The target is the sulfurtransferase TusA.

Target sequence: MSVTPNQTLDARNMSCPMPVLKTKKAMKGMEIGHVLEIIATDPGSMKDMASFCRTTGQELISSEEKSDKTYRFLIKKNK

Starting nanobody, numbered sequentially: QVQLQESGGGLVQAGGSLRLSCAASGNLDAIFFGGWYRQAPGKERELVAGINIDGSTRYADSVKGRFTISRDNAKNTVYLQMNSLKPEDTAVYYCAVLVVNYRSEDPLTFYWGQGTQVTVSS

The two are predicted to dock like this:
Amino acid sequence: MSVTPNQTLDARNMSCPMPVLKTKKAMKGMEIGHVLEIIATDPGSMKDMASFCRTTGQELISSEEKSDKTYRFLIKKNK
Amino acid sequence: QVQLQESGGGLVQAGGSLRLSCAASGNLDAIFFGGWYRQAPGKERELVAGINIDGSTRYADSVKGRFTISRDNAKNTVYLQMNSLKPEDTAVYYCAVLVVNYRSEDPLTFYWGQGTQVTVSS
């Protein structure tokens, strides 16, 4: 089952807390119900994005470590 | 809204220890991320150590085994214990925090401290 994102954020080659800060900024401009895709390389992003969604009330649709050691997140804006 | 109070820097002999503190006060519920960056003259600012809200930590390779980051959630304070200091650790150390305010429409806000000088003499 695939979800087509409304926007993609490139957060590769940055470390904590920069992927979360950029995610926050990107979502601020998005409409409720839209989905943001984030591509990151910092392994700490897995926990950071889960914590971000819990903190801000957004929905973490998927969180995946790819074979090339990138991390892909789909976050739906609920608030 | 949020103010950071940095302390603990100074001049120390090689092999010595310092403990940096960064206390956040004001309109916040918690620290989502806290850490220290450092910048030596002529160099880029680099992450030294960081600690997330879940307690997980990370360190620059150059400080592993010598520096320990910790947090006191009741005081909204982050600490950096710096042991076995070397002259190459000489830099301005900047506290950086991402604070949470659950009652704000923008609940995550990032703050930099003013910086504290650490000088390690040989």
């Amino acid at each position: 089952m695939s979800v087509t994102p409304n926007q993609t954020l490139d957060a590769r080659n940055m470390s904590c807390p920069m992927p979360v800060l950029k995610t926050k900024k990107a979502m601020k401009g998005m409409e409720i119900g839209h989905v943001l895709e984030i591509i990151a390389t910092d392994p700490g992003s897995m926990k950071d994005m889960a914590s971000f969604c819990r903190t801000t009330g957004q929905e973490l649709i998927s969180s995946e470590e790819k074979s090339d050691k990138t991390y892909r997140f789909l976050i739906k804006k609920n608030k | 809204q949020v103010q950071l109070q940095e302390s603990g820097g100074g001049l120390v002999q090689a092999g010595g220890s310092l403990r940096l503190s960064c206390a956040a006060s004001g309109n916040l519920d918690a620290i989502f991320f806290g850490g220290w960056y450092r910048q030596a003259p002529g160099k880029e600012r680099e992450l030294v150590a960081g600690i997330n809200i879940d307690g997980s930590t990370r360190y620059a390779d150059s400080v592993k085994g010598r520096f320990t980051i910790s947090r006191d959630n009741a005081k909204n304070t982050v600490y950096l214990q710096m042991n076995s200091l070397k002259p190459e650790d000489t830099a301005v150390y900047y506290c950086a925090v991402l604070v949470v305010n659950y009652r704000s429409e923008d609940p995550l806000t990032f703050y930099w401290g003013q910086g504290t000088q650490v000088t390690v003499s040989s």

Every structure and binding outcome here is a computational prediction, not a measurement.

## Variant 1: Asp106

Problem: Identify the impact of swapping Asp106 to Gly on binding.

Solution: Predicted binding strength decreases, so the starting design remains the baseline. In CDR3, Asp106 forms salt bridges with the target's helical Lys24 and Lys28. Glycine removes the charge and loosens the backbone, which may explain why no reliable pose emerges.

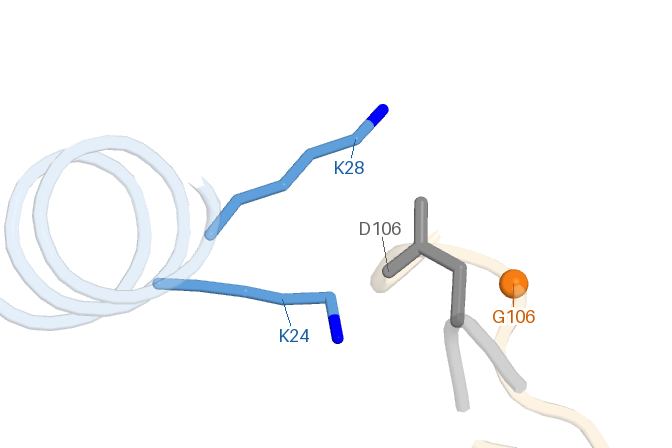
Asp106 to Gly beside target Lys24 and Lys28, with the old side chain gray, the new orange and the target blue. In every panel, a dashed line is a polar contact in that particular model; the text counts only contacts that most of the models share.

## Variant 2: Thr109

Problem: What would you expect Thr109 to Gln to do, if anything?

Solution: Probably nothing, and the baseline stays. This CDR3 threonine has no consistent target contact, and the longer glutamine only grazes the target's Lys24.

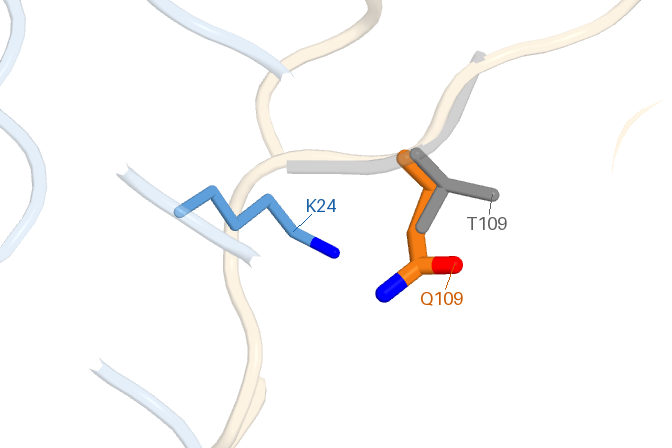
Thr109 to Gln near target Lys24.

## Variant 3: Phe32

Problem: Would you expect Phe32 to Met to help engage the target?

Solution: No, predicted engagement seems unaffected, and Phe32 stays. Its CDR1 ring rests against target Val20, Ser51 and Phe52, while methionine keeps only Ser51. Binder Leu98 also loses target Leu21, but framework Tyr37 and Leu47 pick up target Pro17 and Ser15, perhaps compensating.

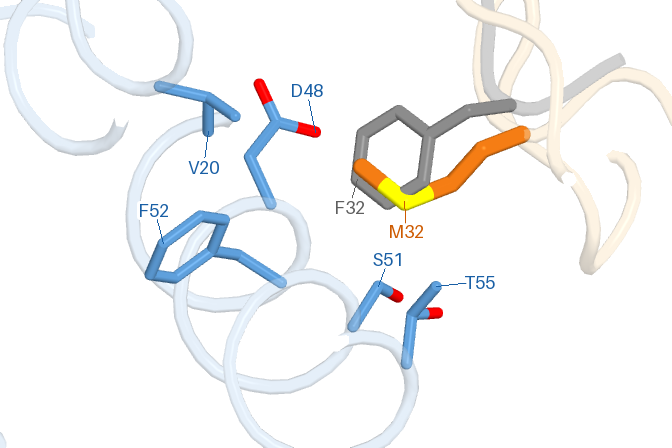
Phe32 to Met with target Val20, Asp48, Ser51, Phe52 and Thr55.

## Variant 4: Phe33

Problem: Describe the change in affinity from Phe33 to Tyr.

Solution: Predicted affinity holds steady, as does the baseline. Either ring lets this CDR1 position lie against the target's Cys16 and Pro17 loop, and the added hydroxyl finds no evident partner.

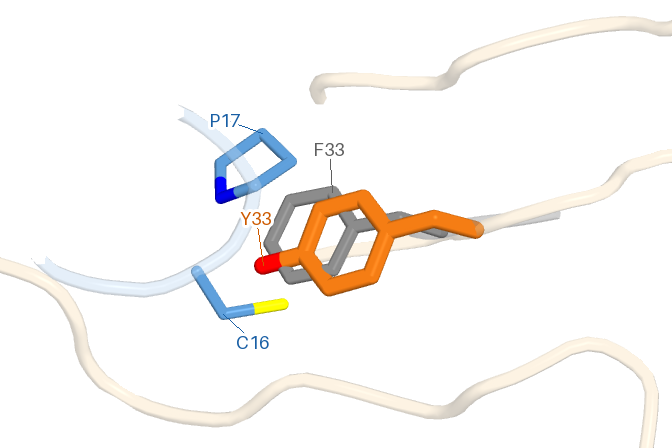
Phe33 to Tyr with target Cys16 and Pro17.

## Variant 5: Phe32 and Ile53

Problem: True or false: Phe32 to Leu with Ile53 to Thr weakens binding.

Solution: True, predicted binding weakens, and both swaps are dropped. Phe32's ring and CDR2's Ile53, which brushes target Ser51, give way to smaller side chains, and the pose becomes uncertain. Lost nonpolar surface is a plausible cause, but either swap could be responsible.

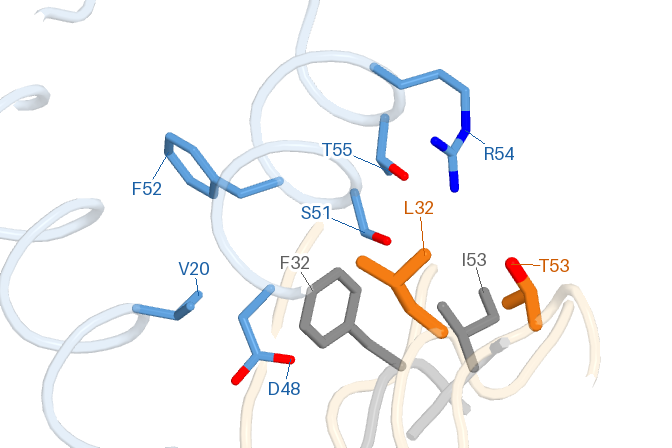
Phe32 to Leu and Ile53 to Thr with target Val20, Asp48, Ser51, Phe52, Arg54 and Thr55.

## Variant 6: Arg58 and Asp106

Problem: Identify the impact of Arg58 to Asn with Asp106 to Ser.

Solution: Predicted binding strength decreases, and neither is kept. CDR2's Arg58 leans on target Cys16 and pairs with Asp42, while binder Asp106 pairs with the two lysines. Neutral replacements cannot form these salt bridges, and no dependable pose remains.

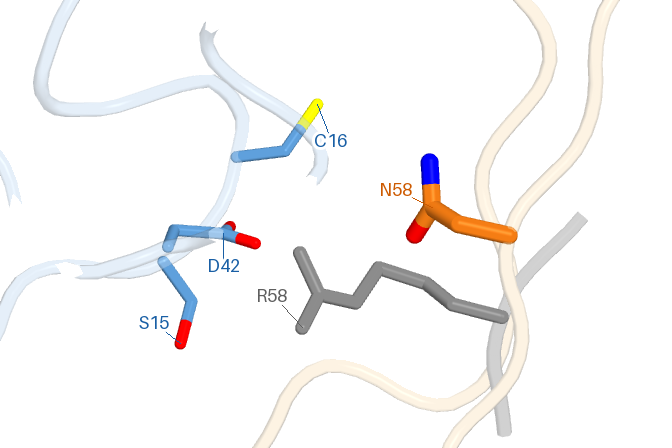
Arg58 to Asn with target Ser15, Cys16 and Asp42.

## Variant 7: Phe33 and Ile53

Problem: What would you expect from Phe33 to Trp with Ile53 to Glu?

Solution: Probably stronger binding, and this variant becomes the baseline. Tryptophan offers target Cys16 and Pro17 a broader ring, while glutamate turns a glancing contact with target Ser51 into a hydrogen bond. Binder Arg58 also gains target Ser15. This variant cannot tell us which swap helps.

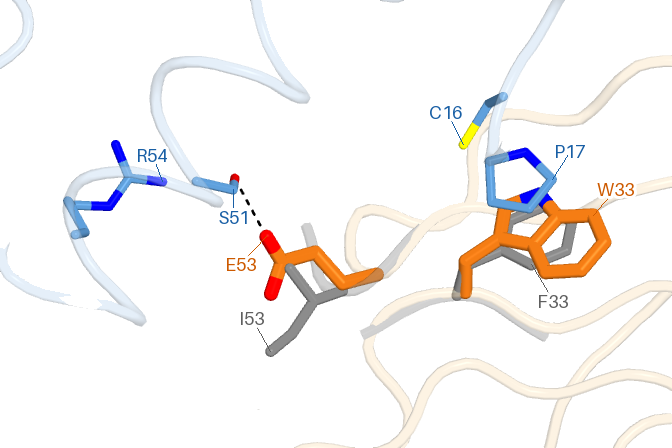
Phe33 to Trp and Ile53 to Glu with target Cys16, Pro17, Ser51 and Arg54.

## Variant 8: Pro107

Problem: Should Pro107 to Leu help engage the target?

Solution: No, it is predicted to hinder engagement, so proline stays. Both residues meet target Thr56 from CDR3. Binder Phe32 and Phe110 gain packing, but binder Asp54 loses its salt bridge to target Lys47, Arg58 leaves target Ser15, and Tyr102 leaves target Thr55. Those losses may outweigh the gains.

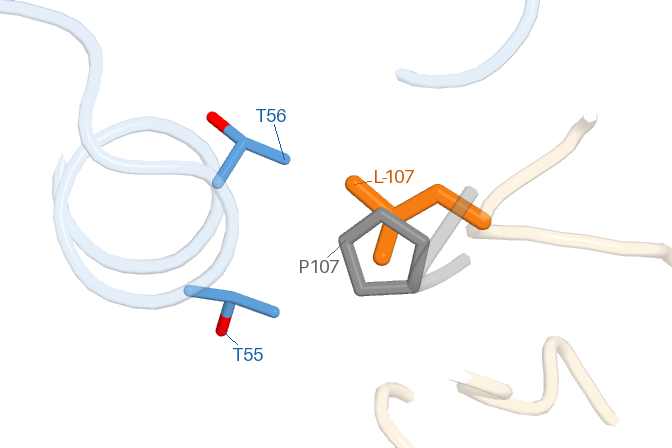
Pro107 to Leu with target Thr55 and Thr56.

## Variant 9: Arg58

Problem: Describe the change in affinity from Arg58 to Lys.

Solution: Predicted affinity holds steady, and arginine stays. Lysine gives up the salt bridge to target Asp42 but still lies against Ser15 and adds a hydrogen bond to it, apparently an even trade.

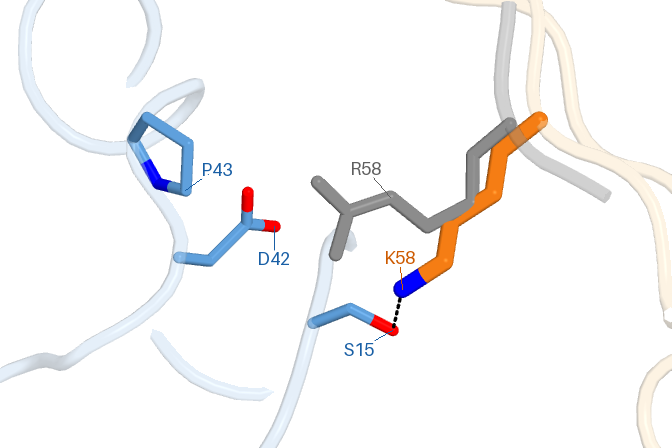
Arg58 to Lys with target Ser15, Asp42 and Pro43.

## Variant 10: Arg58 and Leu108

Problem: True or false: Arg58 to Leu with Leu108 to Gln weakens binding.

Solution: True, predicted binding is much weaker, and the baseline stands. CDR3's Leu108 nestles against target Lys24, Phe52 and Thr56, with a backbone hydrogen bond to Lys24. Polar glutamine probably suits that spot poorly, while leucine at 58 cannot pair with target Asp42. No reliable pose emerges, and the two effects cannot be separated.

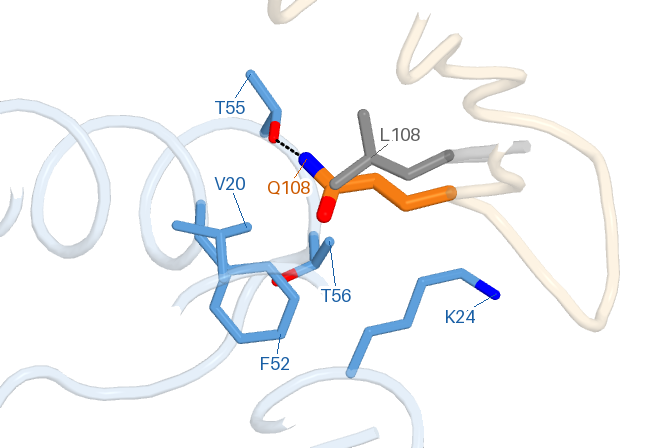
Leu108 to Gln with target Val20, Lys24, Phe52, Thr55 and Thr56.

## Variant 11: Ser56 and Phe110

Problem: Identify the impact of Ser56 to Asp with Phe110 to Leu.

Solution: Predicted binding strength increases, and both join the baseline. CDR2 position 56 has no lasting target contact either way, and CDR3 position 110 goes from resting on target Leu21 to skimming it. Binder Phe32 gains target Asp48, while Leu108 loses packing against target Lys24. These contacts do not explain the improvement.

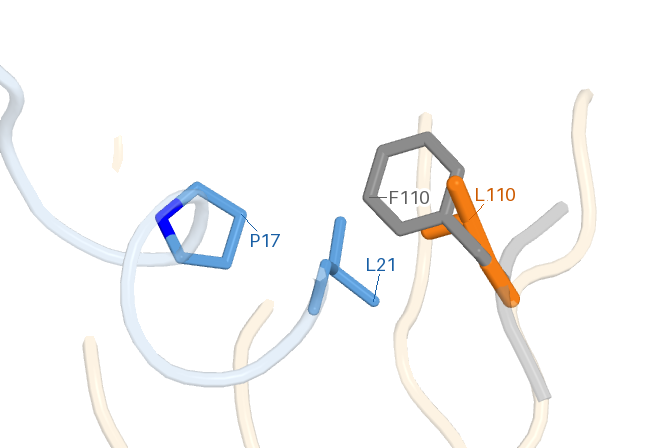
Phe110 to Leu with target Pro17 and Leu21.

## Variant 12: Arg58

Problem: What would you expect Arg58 to Asn to do on its own?

Solution: Probably weaken binding, so arginine stays. Asparagine loses the salt bridge to target Asp42 and hardly reaches Ser15. Since lysine was tolerated without that bridge, length or positive charge may matter more than the specific pairing.

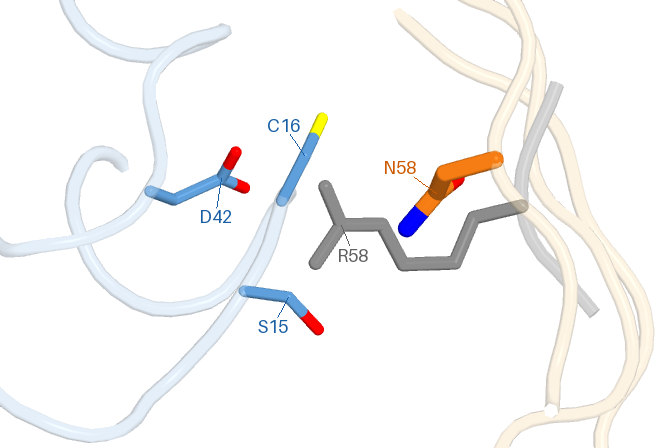
Arg58 to Asn with target Ser15, Cys16 and Asp42.

## Variant 13: Arg58 and Asp106

Problem: Should Arg58 to Ser with Asp106 to Tyr help engagement?

Solution: No, it is predicted to hinder it severely, and both are discarded. The swaps remove the charges that pair with target Asp42 and Lys24, and the pose becomes uncertain. Tyrosine's bulk could add to the cost.

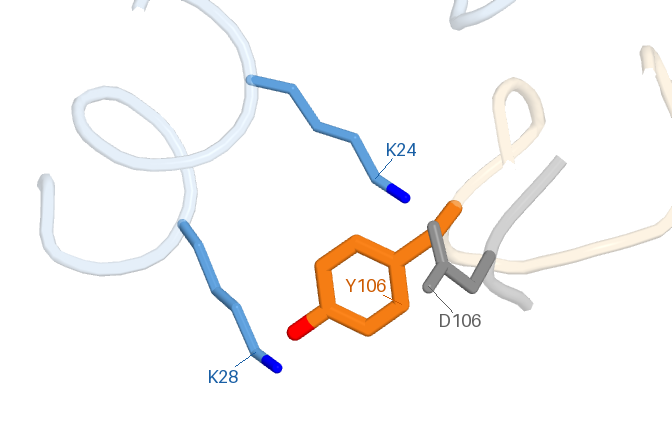
Asp106 to Tyr, laid onto the earlier design's pose, with target Lys24 and Lys28.

## Variant 14: Glu53

Problem: Describe the change in affinity from returning Glu53 to Ile.

Solution: Predicted affinity rises sharply, giving a new baseline. Isoleucine gives up the hydrogen bond to target Ser51 and only brushes Ser51, Arg54 and Thr55, but the pose shifts. Binder Phe32 trades target Asp48 for Phe52, and framework Tyr37 hydrogen-bonds to the backbone of target Ser15. Binder Arg58 leaves Ser15, and Asp54 loses target Lys47.

The gain may come from this reseating. It also hints that Trp33 drove the improvement in variant 7, though that swap is never tested alone.

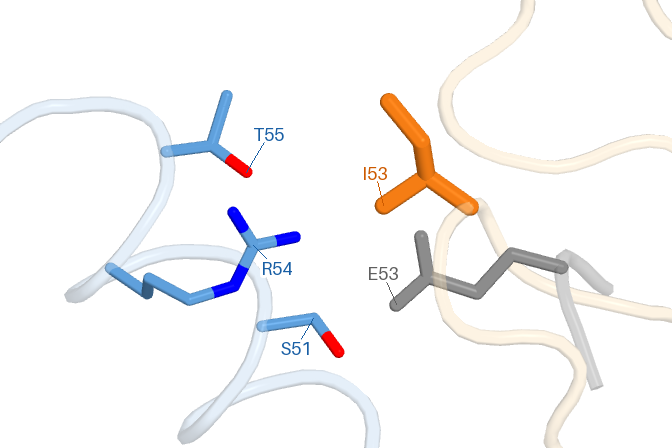
Glu53 to Ile with target Ser51, Arg54 and Thr55.

## Variant 15: Asn52

Problem: True or false: Asn52 to His weakens binding.

Solution: True, predicted binding is far weaker, and asparagine stays. From CDR2, its compact amide hydrogen-bonds to Asp48 and Ser51 on a target helix. Histidine's larger ring probably cannot match that geometry, and no trustworthy pose is found.

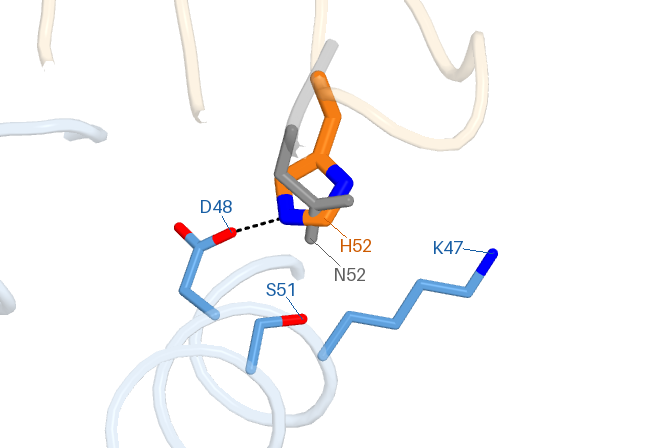
Asn52 to His with target Lys47, Asp48 and Ser51.

## Variant 16: Pro107

Problem: Identify the impact of Pro107 to Leu on the current baseline.

Solution: Predicted binding strength increases, and leucine is kept. Proline has no stable target contact here, whereas leucine reaches target Thr56. Binder Asp106 also gains a backbone hydrogen bond to target Lys24 and a salt bridge to Lys28. The same swap hurt in variant 8, so its value seems to depend on the pose and surrounding sequence.

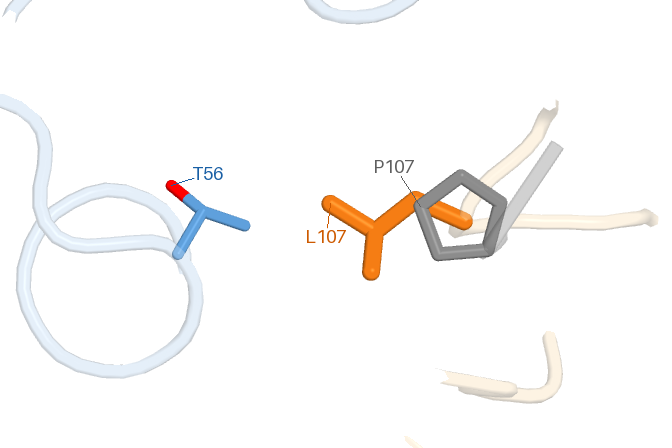
Pro107 to Leu with target Thr56.

## The resulting design

Variant 16 is the best overall, with a confidently modelled interface and predicted binding far stronger than the start. It carries Phe33 to Trp, Ser56 to Asp, Pro107 to Leu and Phe110 to Leu.

Final sequence: QVQLQESGGGLVQAGGSLRLSCAASGNLDAIFWGGWYRQAPGKERELVAGINIDGDTRYADSVKGRFTISRDNAKNTVYLQMNSLKPEDTAVYYCAVLVVNYRSEDLLTLYWGQGTQVTVSS

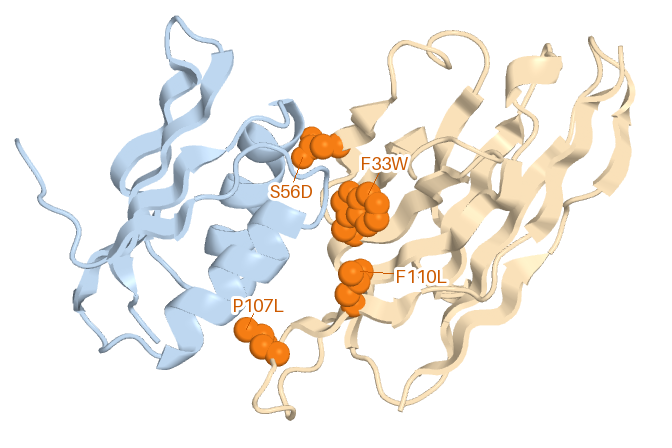
The final complex, with the target pale blue, the binder pale orange and side chains that differ from the start as orange spheres.

## What TusA wants from a binder

The predictions favor nonpolar contacts supported by well-placed charges. The binder's Trp33 covers target Cys16 and Pro17, and its Phe32 meets target Val20 and Phe52, though methionine is tolerated there. Leucines at binder positions 107, 108 and 110 rest on target Thr56, Phe52 and Leu21, respectively.

Among polar positions, the models favor a small amide at binder 52 for target Asp48 and Ser51, a long positive side chain at 58 near target Asp42, and aspartate at 106 by target Lys24 and Lys28. The binder's Asp54 and Asp56 end up paired with target Arg54 and Lys47, though neither is tested alone.

The predictions argue against neutralizing binder positions 58 or 106, putting histidine at 52, or choosing glutamate over isoleucine at 53 for the sake of a hydrogen bond. Leucine at 32 and glutamine at 108 are suspect, but appear only in double swaps.